How can a small helical protein grip a surface crowded with arginines? Their charged tips invite salt bridges, but water competes for those tips, and their long stems offer room for nonpolar packing. The site considered here posed this problem, with several arginines on helices and a connecting loop that mixed small polar residues with hydrophobic ones. It belonged to ribose 5-phosphate isomerase B from the Parcubacteria group.

Target sequence: MILKQIIYLGADHRGYKLKNRLAAFLHTQGYTVHDVGTHDSRIADYPDVAKLVAKKIGKRANLGILVCSTGIGMDIAANKFHGVRAGTVWQESVAARSRREDDVNVLCLPADYVTFGVAKRIVIRWLHSSFLPVDRYQRRKRKIAKLER

Starting minibinder, 92 residues: NKKKKKKKEFLEAAKQFAKLMKIAKENAENMTLSELLELESEMEKAAIVIVKYQKEKNDDDDDDDGNKKGGGLDDIVEAAFDFLDELIEKKQ

Folding the sequences together gives this model.
Amino acid sequence: MILKQIIYLGADHRGYKLKNRLAAFLHTQGYTVHDVGTHDSRIADYPDVAKLVAKKIGKRANLGILVCSTGIGMDIAANKFHGVRAGTVWQESVAARSRREDDVNVLCLPADYVTFGVAKRIVIRWLHSSFLPVDRYQRRKRKIAKLER
Amino acid sequence: NKKKKKKKEFLEAAKQFAKLMKIAKENAENMTLSELLELESEMEKAAIVIVKYQKEKNDDDDDDDGNKKGGGLDDIVEAAFDFLDELIEKKQ
Repeated sequence: MILKQIIYLGADHRGYKLKNRLAAFLHTQGYTVHDVGTHDSRIADYPDVAKLVAKKIGKRANLGILVCSTGIGMDIAANKFHGVRAGTVWQESVAARSRREDDVNVLCLPADYVTFGVAKRIVIRWLHSSFLPVDRYQRRKRKIAKLER
Repeated sequence: NKKKKKKKEFLEAAKQFAKLMKIAKENAENMTLSELLELESEMEKAAIVIVKYQKEKNDDDDDDDGNKKGGGLDDIVEAAFDFLDELIEKKQ
């Protein structure tokens, strides 16, 4: 039996609808999903949501998906946490490269700029892509980690 | 025994990588996006085996010219994925 990764999802009030659809989709695909909210349109400060997800990353090879209007706020906030490599992704080829080249472990999605169909393909490409241990990529990943305090 | 097993795994990965690259080069216009993505996924699996073996071998042998070893296979693998990325972008 292979241990499955846990995928943590979070969104602010602008991203929760896309998050909810993605959570349902990933469940039908057999992924273990933990949704940290938000769950309705009431205002939620995205840094609070990003913290809930980011604190789960790096301990058990868990992954995170964060959704807000542009994805950028979630990206910035999540990257303040040690071991988090968050990236904002708006198309499928970027999703694959984000994993292959940068080992992104928190995927940030811009709810205002992608449809659910595009978001599904992005998430699947990201989940099914693997880090390539090319010397240049590993060196950069190590240098990024050294920037953390 | 471990050395022989790792060499066999490398050779199989290299053969698979070359086969898949040939398929992509010869058939891309007739392949669906889904087929290209599956091919890319299989090439990634092979590439990981290839670059890990090359790194382990280089660590054992050290290069002769005194420079950091360049990943000759790293460059080939990177170029292949650059090519695949462009093919996949054209299908979107």

All structures and all verdicts on binding came from computation, with nothing measured. The binder met the target through its second and third helices, which faced target arginines R97, R100 and R125 and the loop from S129 to V134. Each candidate was made from the baseline, meaning the best design up to that point, and compared with it. Mutations always refer to the binder.

The first candidate carried V51L, in helix 2, where the valine rested against P133 of the target loop. The mutation was predicted to be beneficial, and it entered the baseline. Leucine kept the proline contact and also reached target V134, although binder K52 left P133 and binder K55 lost its salt bridge to target D135. The wider nonpolar contact apparently outweighed those losses.

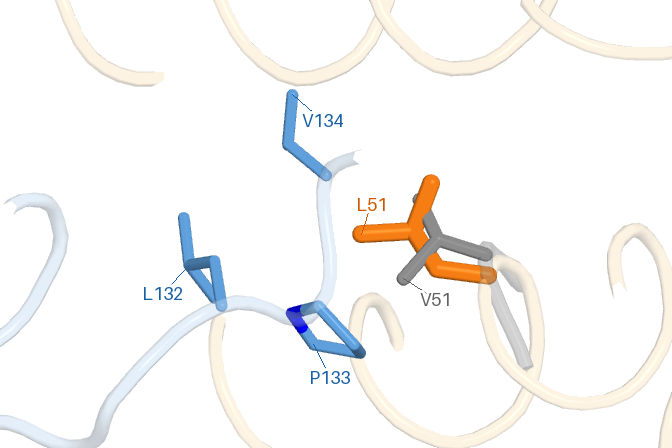
V51L beside target L132, P133 and V134, with the old side chain in gray, the new one in orange and target residues in blue. Here and below, any dashes link polar atoms that lie close in one sampled model; the description keeps to bonds found in a majority of the models.

E40F/E44F replaced two helix 2 glutamates with aromatic rings. E40 had formed salt bridges with target R100 and R125. E44 had paired with R100, lain against R100, S129 and L132, and hydrogen bonded to the backbone of S130. The pair was computed to be strongly unfavorable, and no reliable binding arrangement emerged. Bulky rings unable to replace those polar bonds probably suited this patch poorly, though neither mutation could be blamed individually.

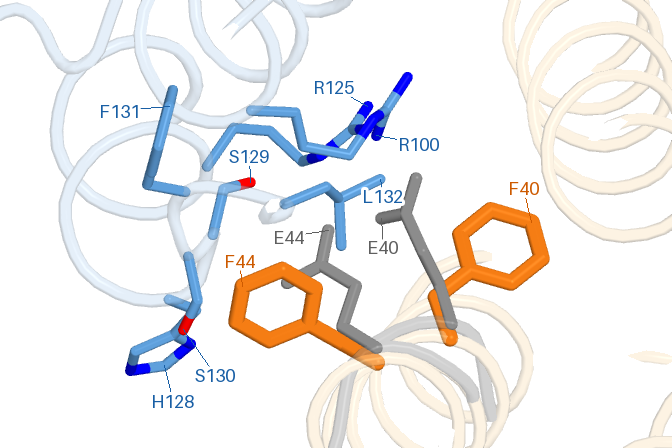
E40F/E44F laid onto the baseline's pose, near target R100, R125 and H128 through L132.

Next came L37Q, at a helix 2 leucine that leaned on target R125. This was predicted to be deleterious. Glutamine still touched R125 and even added a hydrogen bond to target E92. A new hydrogen bond must repay the cost of pulling water off both partners, and this one may not have made up for the leucine's nonpolar surface.

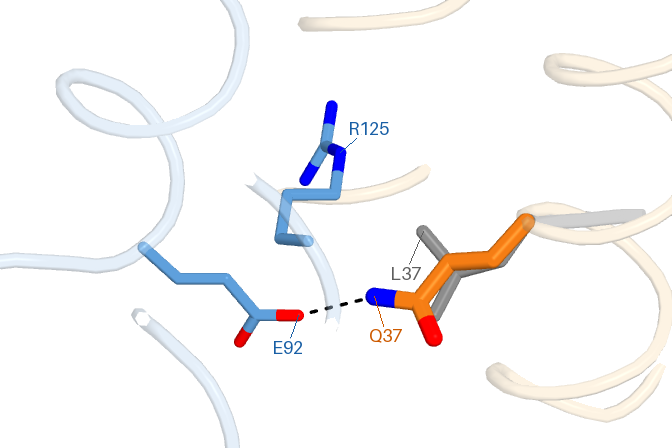
L37Q with target E92 and R125.

L51F put a ring in place of the leucine covering target P133 and V134. The prediction was strongly deleterious, with no trustworthy placement of the binder. Phenylalanine is hydrophobic too, so its greater bulk and rigid, flat shape were the likely trouble.

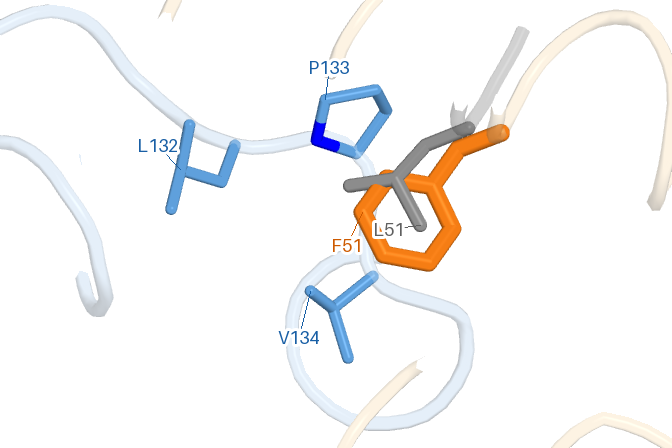
L51F next to target L132, P133 and V134.

E40D/I48K combined two mutations in helix 2, shortening the acid that paired with target R100 and R125 and putting a charge on the position that touched P133. Together they were predicted to be neutral, so the baseline stood. Aspartate preserved both salt bridges, while lysine traded the proline contact for a hydrogen bond to target S130. Elsewhere, binder E89 gained a hydrogen bond to target Q91, but binder D82 came near the like charge of target E101, and binder D85 and I88 lost their contacts with R100 and R125, respectively. Gains and losses may have cancelled.

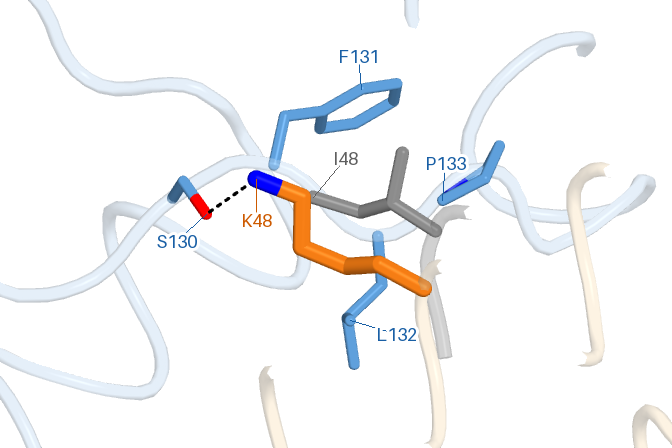
The I48K mutation of E40D/I48K, alongside target S130 through P133.

With L51Q, the leucine on target P133 and V134 became a polar residue of similar size. The exchange was computed to be highly unfavorable and left the binder without a dependable pose. Proline and valine side chains offer an amide no hydrogen bonding partner. Taken with valine and phenylalanine, this suggested that position 51 needed both nonpolar character and the right shape.

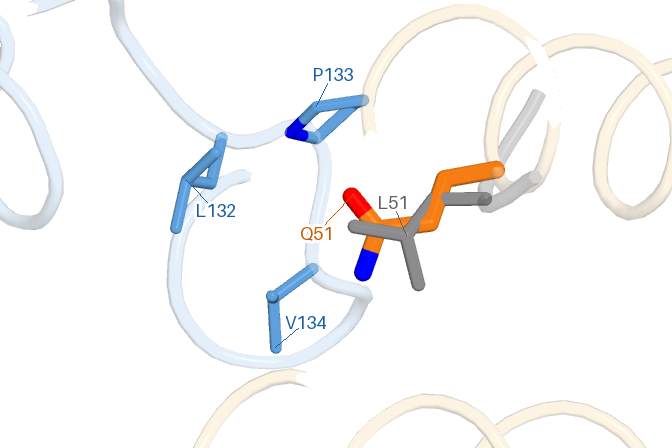
L51Q facing target L132, P133 and V134.

V77L enlarged a helix 3 valine that only grazed target L132. A large deleterious effect was predicted, and the complex could not be modelled with confidence. So slight an original contact did not explain the result. Leucine may have crowded the interface or disturbed the binder's own packing.

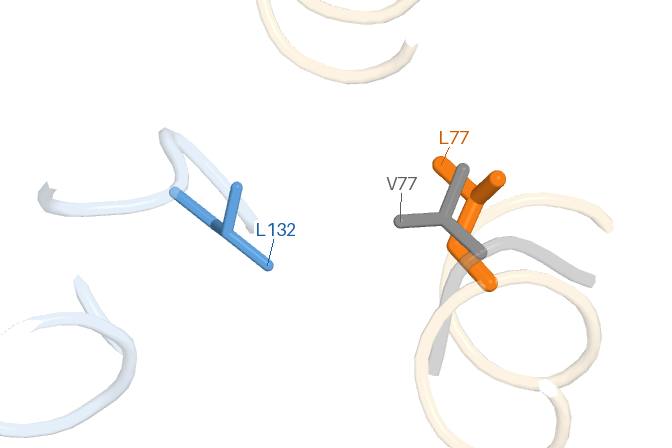
V77L and target L132.

I48K was then tested alone, again replacing the isoleucine on target P133. It came out neutral in the prediction and was not kept. This time lysine both touched P133 and hydrogen bonded to target S130. Its hydrocarbon stem could plausibly stand in for isoleucine while its tip found a polar partner.

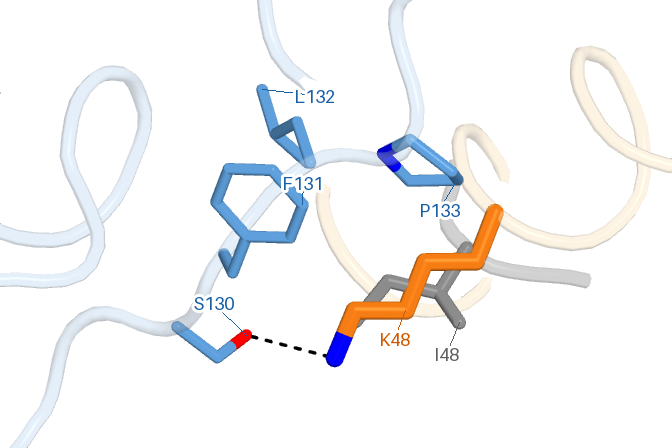
I48K with target S130, F131, L132 and P133.

E40Q removed the charge from the glutamate bridging target R100 and R125 while preserving its size. This mutation was computed to be strongly favorable and joined V51L in the baseline. In place of the salt bridges, glutamine hydrogen bonded to target S129 and the backbone of H128. Binder L37 shifted from R125 to H128, binder L33 settled against target R121, and binder I88 gained a backbone hydrogen bond to R121. An amide can donate hydrogen bonds as well as accept them, unlike a charged glutamate or aspartate, and this may have let the helix seat more closely.

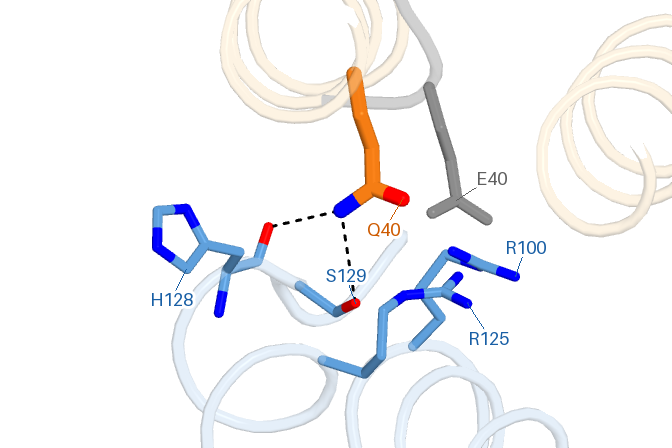
E40Q among target R100, R125, H128 and S129.

L33D introduced an acid where a helix 2 leucine lay against target R121. Its predicted effect was neutral, leaving the baseline unchanged. Aspartate formed a salt bridge with R121, and binder L37 and Q40 picked up contacts with target R125. However, binder E44 and I88 lost their hydrogen bonds to target S130 and R121, and binder E89 left target E92. The ion pair seemed to be worth about as much as what it displaced.

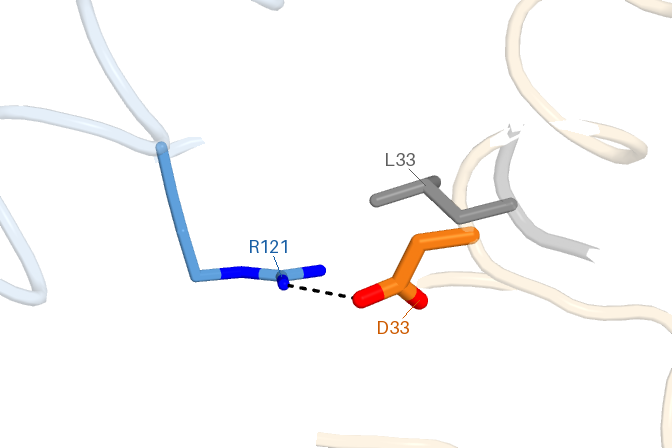
L33D with target R121.

D74H/I88W altered opposite ends of helix 3. D74 had touched target V134 and hydrogen bonded to the backbone of D135, while I88 had rested on target R125 and made its backbone bond to R121. The combination was predicted to be severely deleterious. Histidine lay against V134 and D135, and tryptophan against R125, but both hydrogen bonds were gone. Binder E89 gained a bond to target S93, while binder L33, E44 and E89 lost packing. The missing bonds or the added bulk could have been responsible, and the two mutations were not separated.

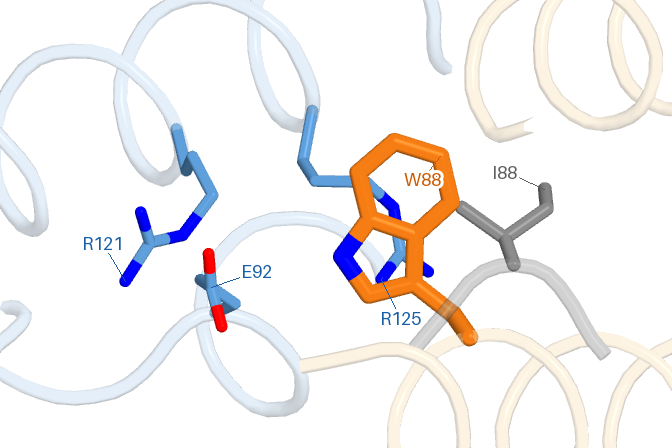
The I88W mutation of D74H/I88W, near target E92, R121 and R125.

L33W/I88F placed aromatic residues at the leucine touching target R121 and the isoleucine contacting R121 and R125. The computed outcome was favorable, and both mutations were carried forward. Tryptophan spread across target E92, R121, I124 and R125 and hydrogen bonded to E92. Phenylalanine stayed on R125 without the backbone bond to R121. Binder Q40 gained a hydrogen bond to R125, while binder E44 lost its salt bridge to target R100 and binder E89 lost some packing. Broad rings can pack well against arginines, which may explain the gain, although neither was tested alone.

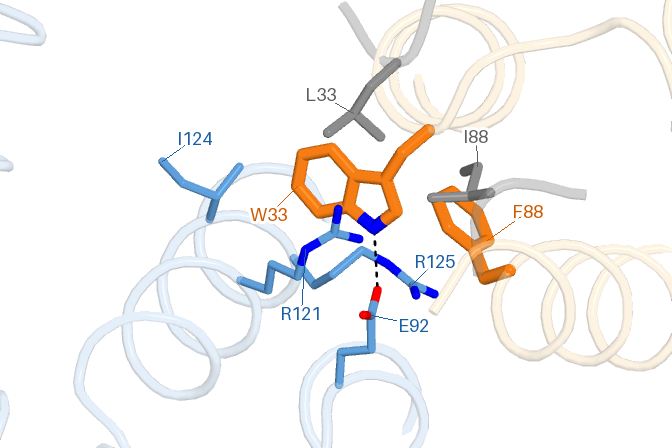
L33W/I88F with target E92, R121, I124 and R125.

In F81Y/E89V, both in helix 3, a hydroxyl was added to the ring lying on target R100 and L132, and the glutamate hydrogen bonded to target S93 was replaced. This candidate was computed to be unfavorable. Tyrosine kept the ring's contacts, but valine made no lasting contact with the target. Binder Q40, I48 and L51 also lost their respective contacts with target S129, P133 and V134. Either the extra hydroxyl or the missing glutamate might have loosened the fit along the loop.

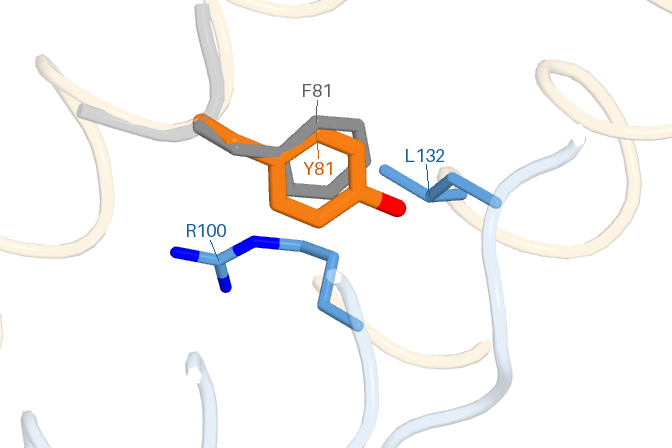
The F81Y mutation of F81Y/E89V, beside target R100 and L132.

K91A trimmed a helix 3 lysine that just brushed target R121. The prediction was neutral, and lysine was retained. Alanine had no persistent target contact, suggesting that this peripheral position contributed little.

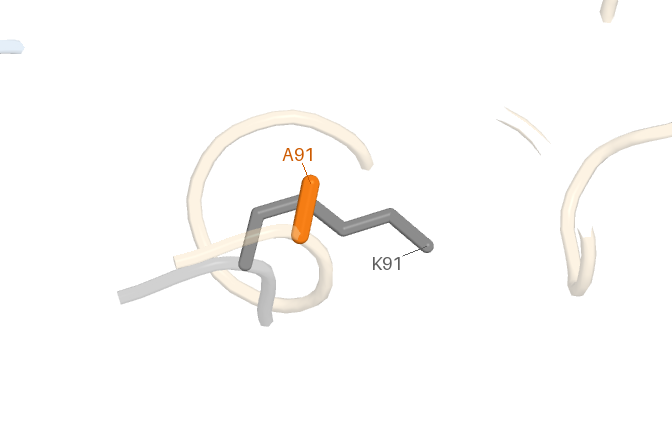
K91A, with no target residue close enough to be drawn.

S41V changed a helix 2 serine that had no consistent contact with the target. It was predicted to be neutral and was not adopted. Valine reached target H128 only faintly, probably too little to matter.

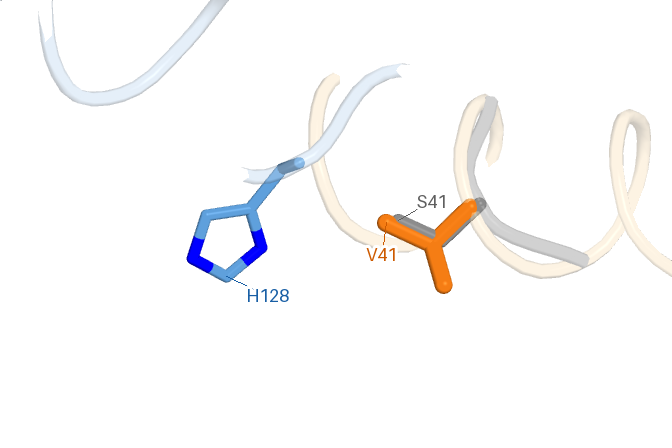
S41V near target H128.

The best design overall therefore carried L33W/E40Q/V51L/I88F. It was predicted to be far more favorable than the starting binder, and its interface was modelled with confidence.

Final sequence: NKKKKKKKEFLEAAKQFAKLMKIAKENAENMTWSELLELQSEMEKAAIVILKYQKEKNDDDDDDDGNKKGGGLDDIVEAAFDFLDELFEKKQ

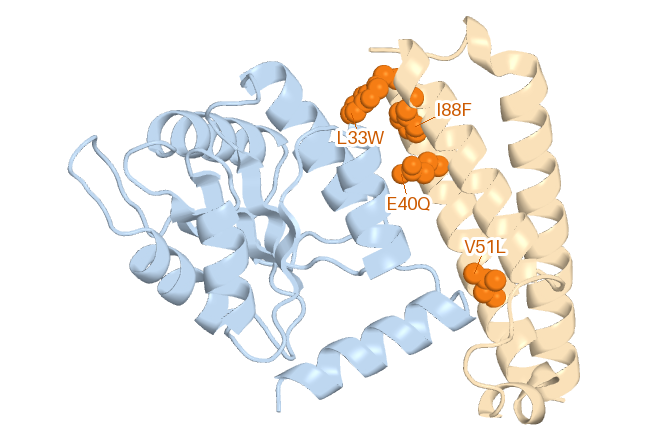
The whole final complex, with the target in pale blue, the binder in pale orange and the side chains that differ from the start as orange spheres.

For this target, the predictions favored closely fitted nonpolar contacts supported by well-placed hydrogen bonds. On the target loop, they favored leucine at binder position 51 over P133 and V134, with valine at 77 and either isoleucine or lysine at 48. Near target R125 and S129, they favored the neutral amide Q40. Around target R121, I124, R125 and H128, they favored nonpolar L37 and the aromatic pair W33 and F88.

The remaining contacts in the final model were less directly tested. Binder E44 and D74 hydrogen bonded to the target backbone at S130 and D135, F81 covered target R100 and L132, and E89 bonded to target S93. Binder E78 paired with target R136, and D85 with R100 and R125.

The predictions argued against an aromatic ring or an amide at 51, leucine at 77 and glutamine at 37, and against the combinations E40F/E44F, D74H/I88W and F81Y/E89V. Even on this arginine-rich surface, they did not reward salt bridges for their own sake: adding one at position 33 brought no gain, and exchanging those at position 40 for hydrogen bonds brought the largest.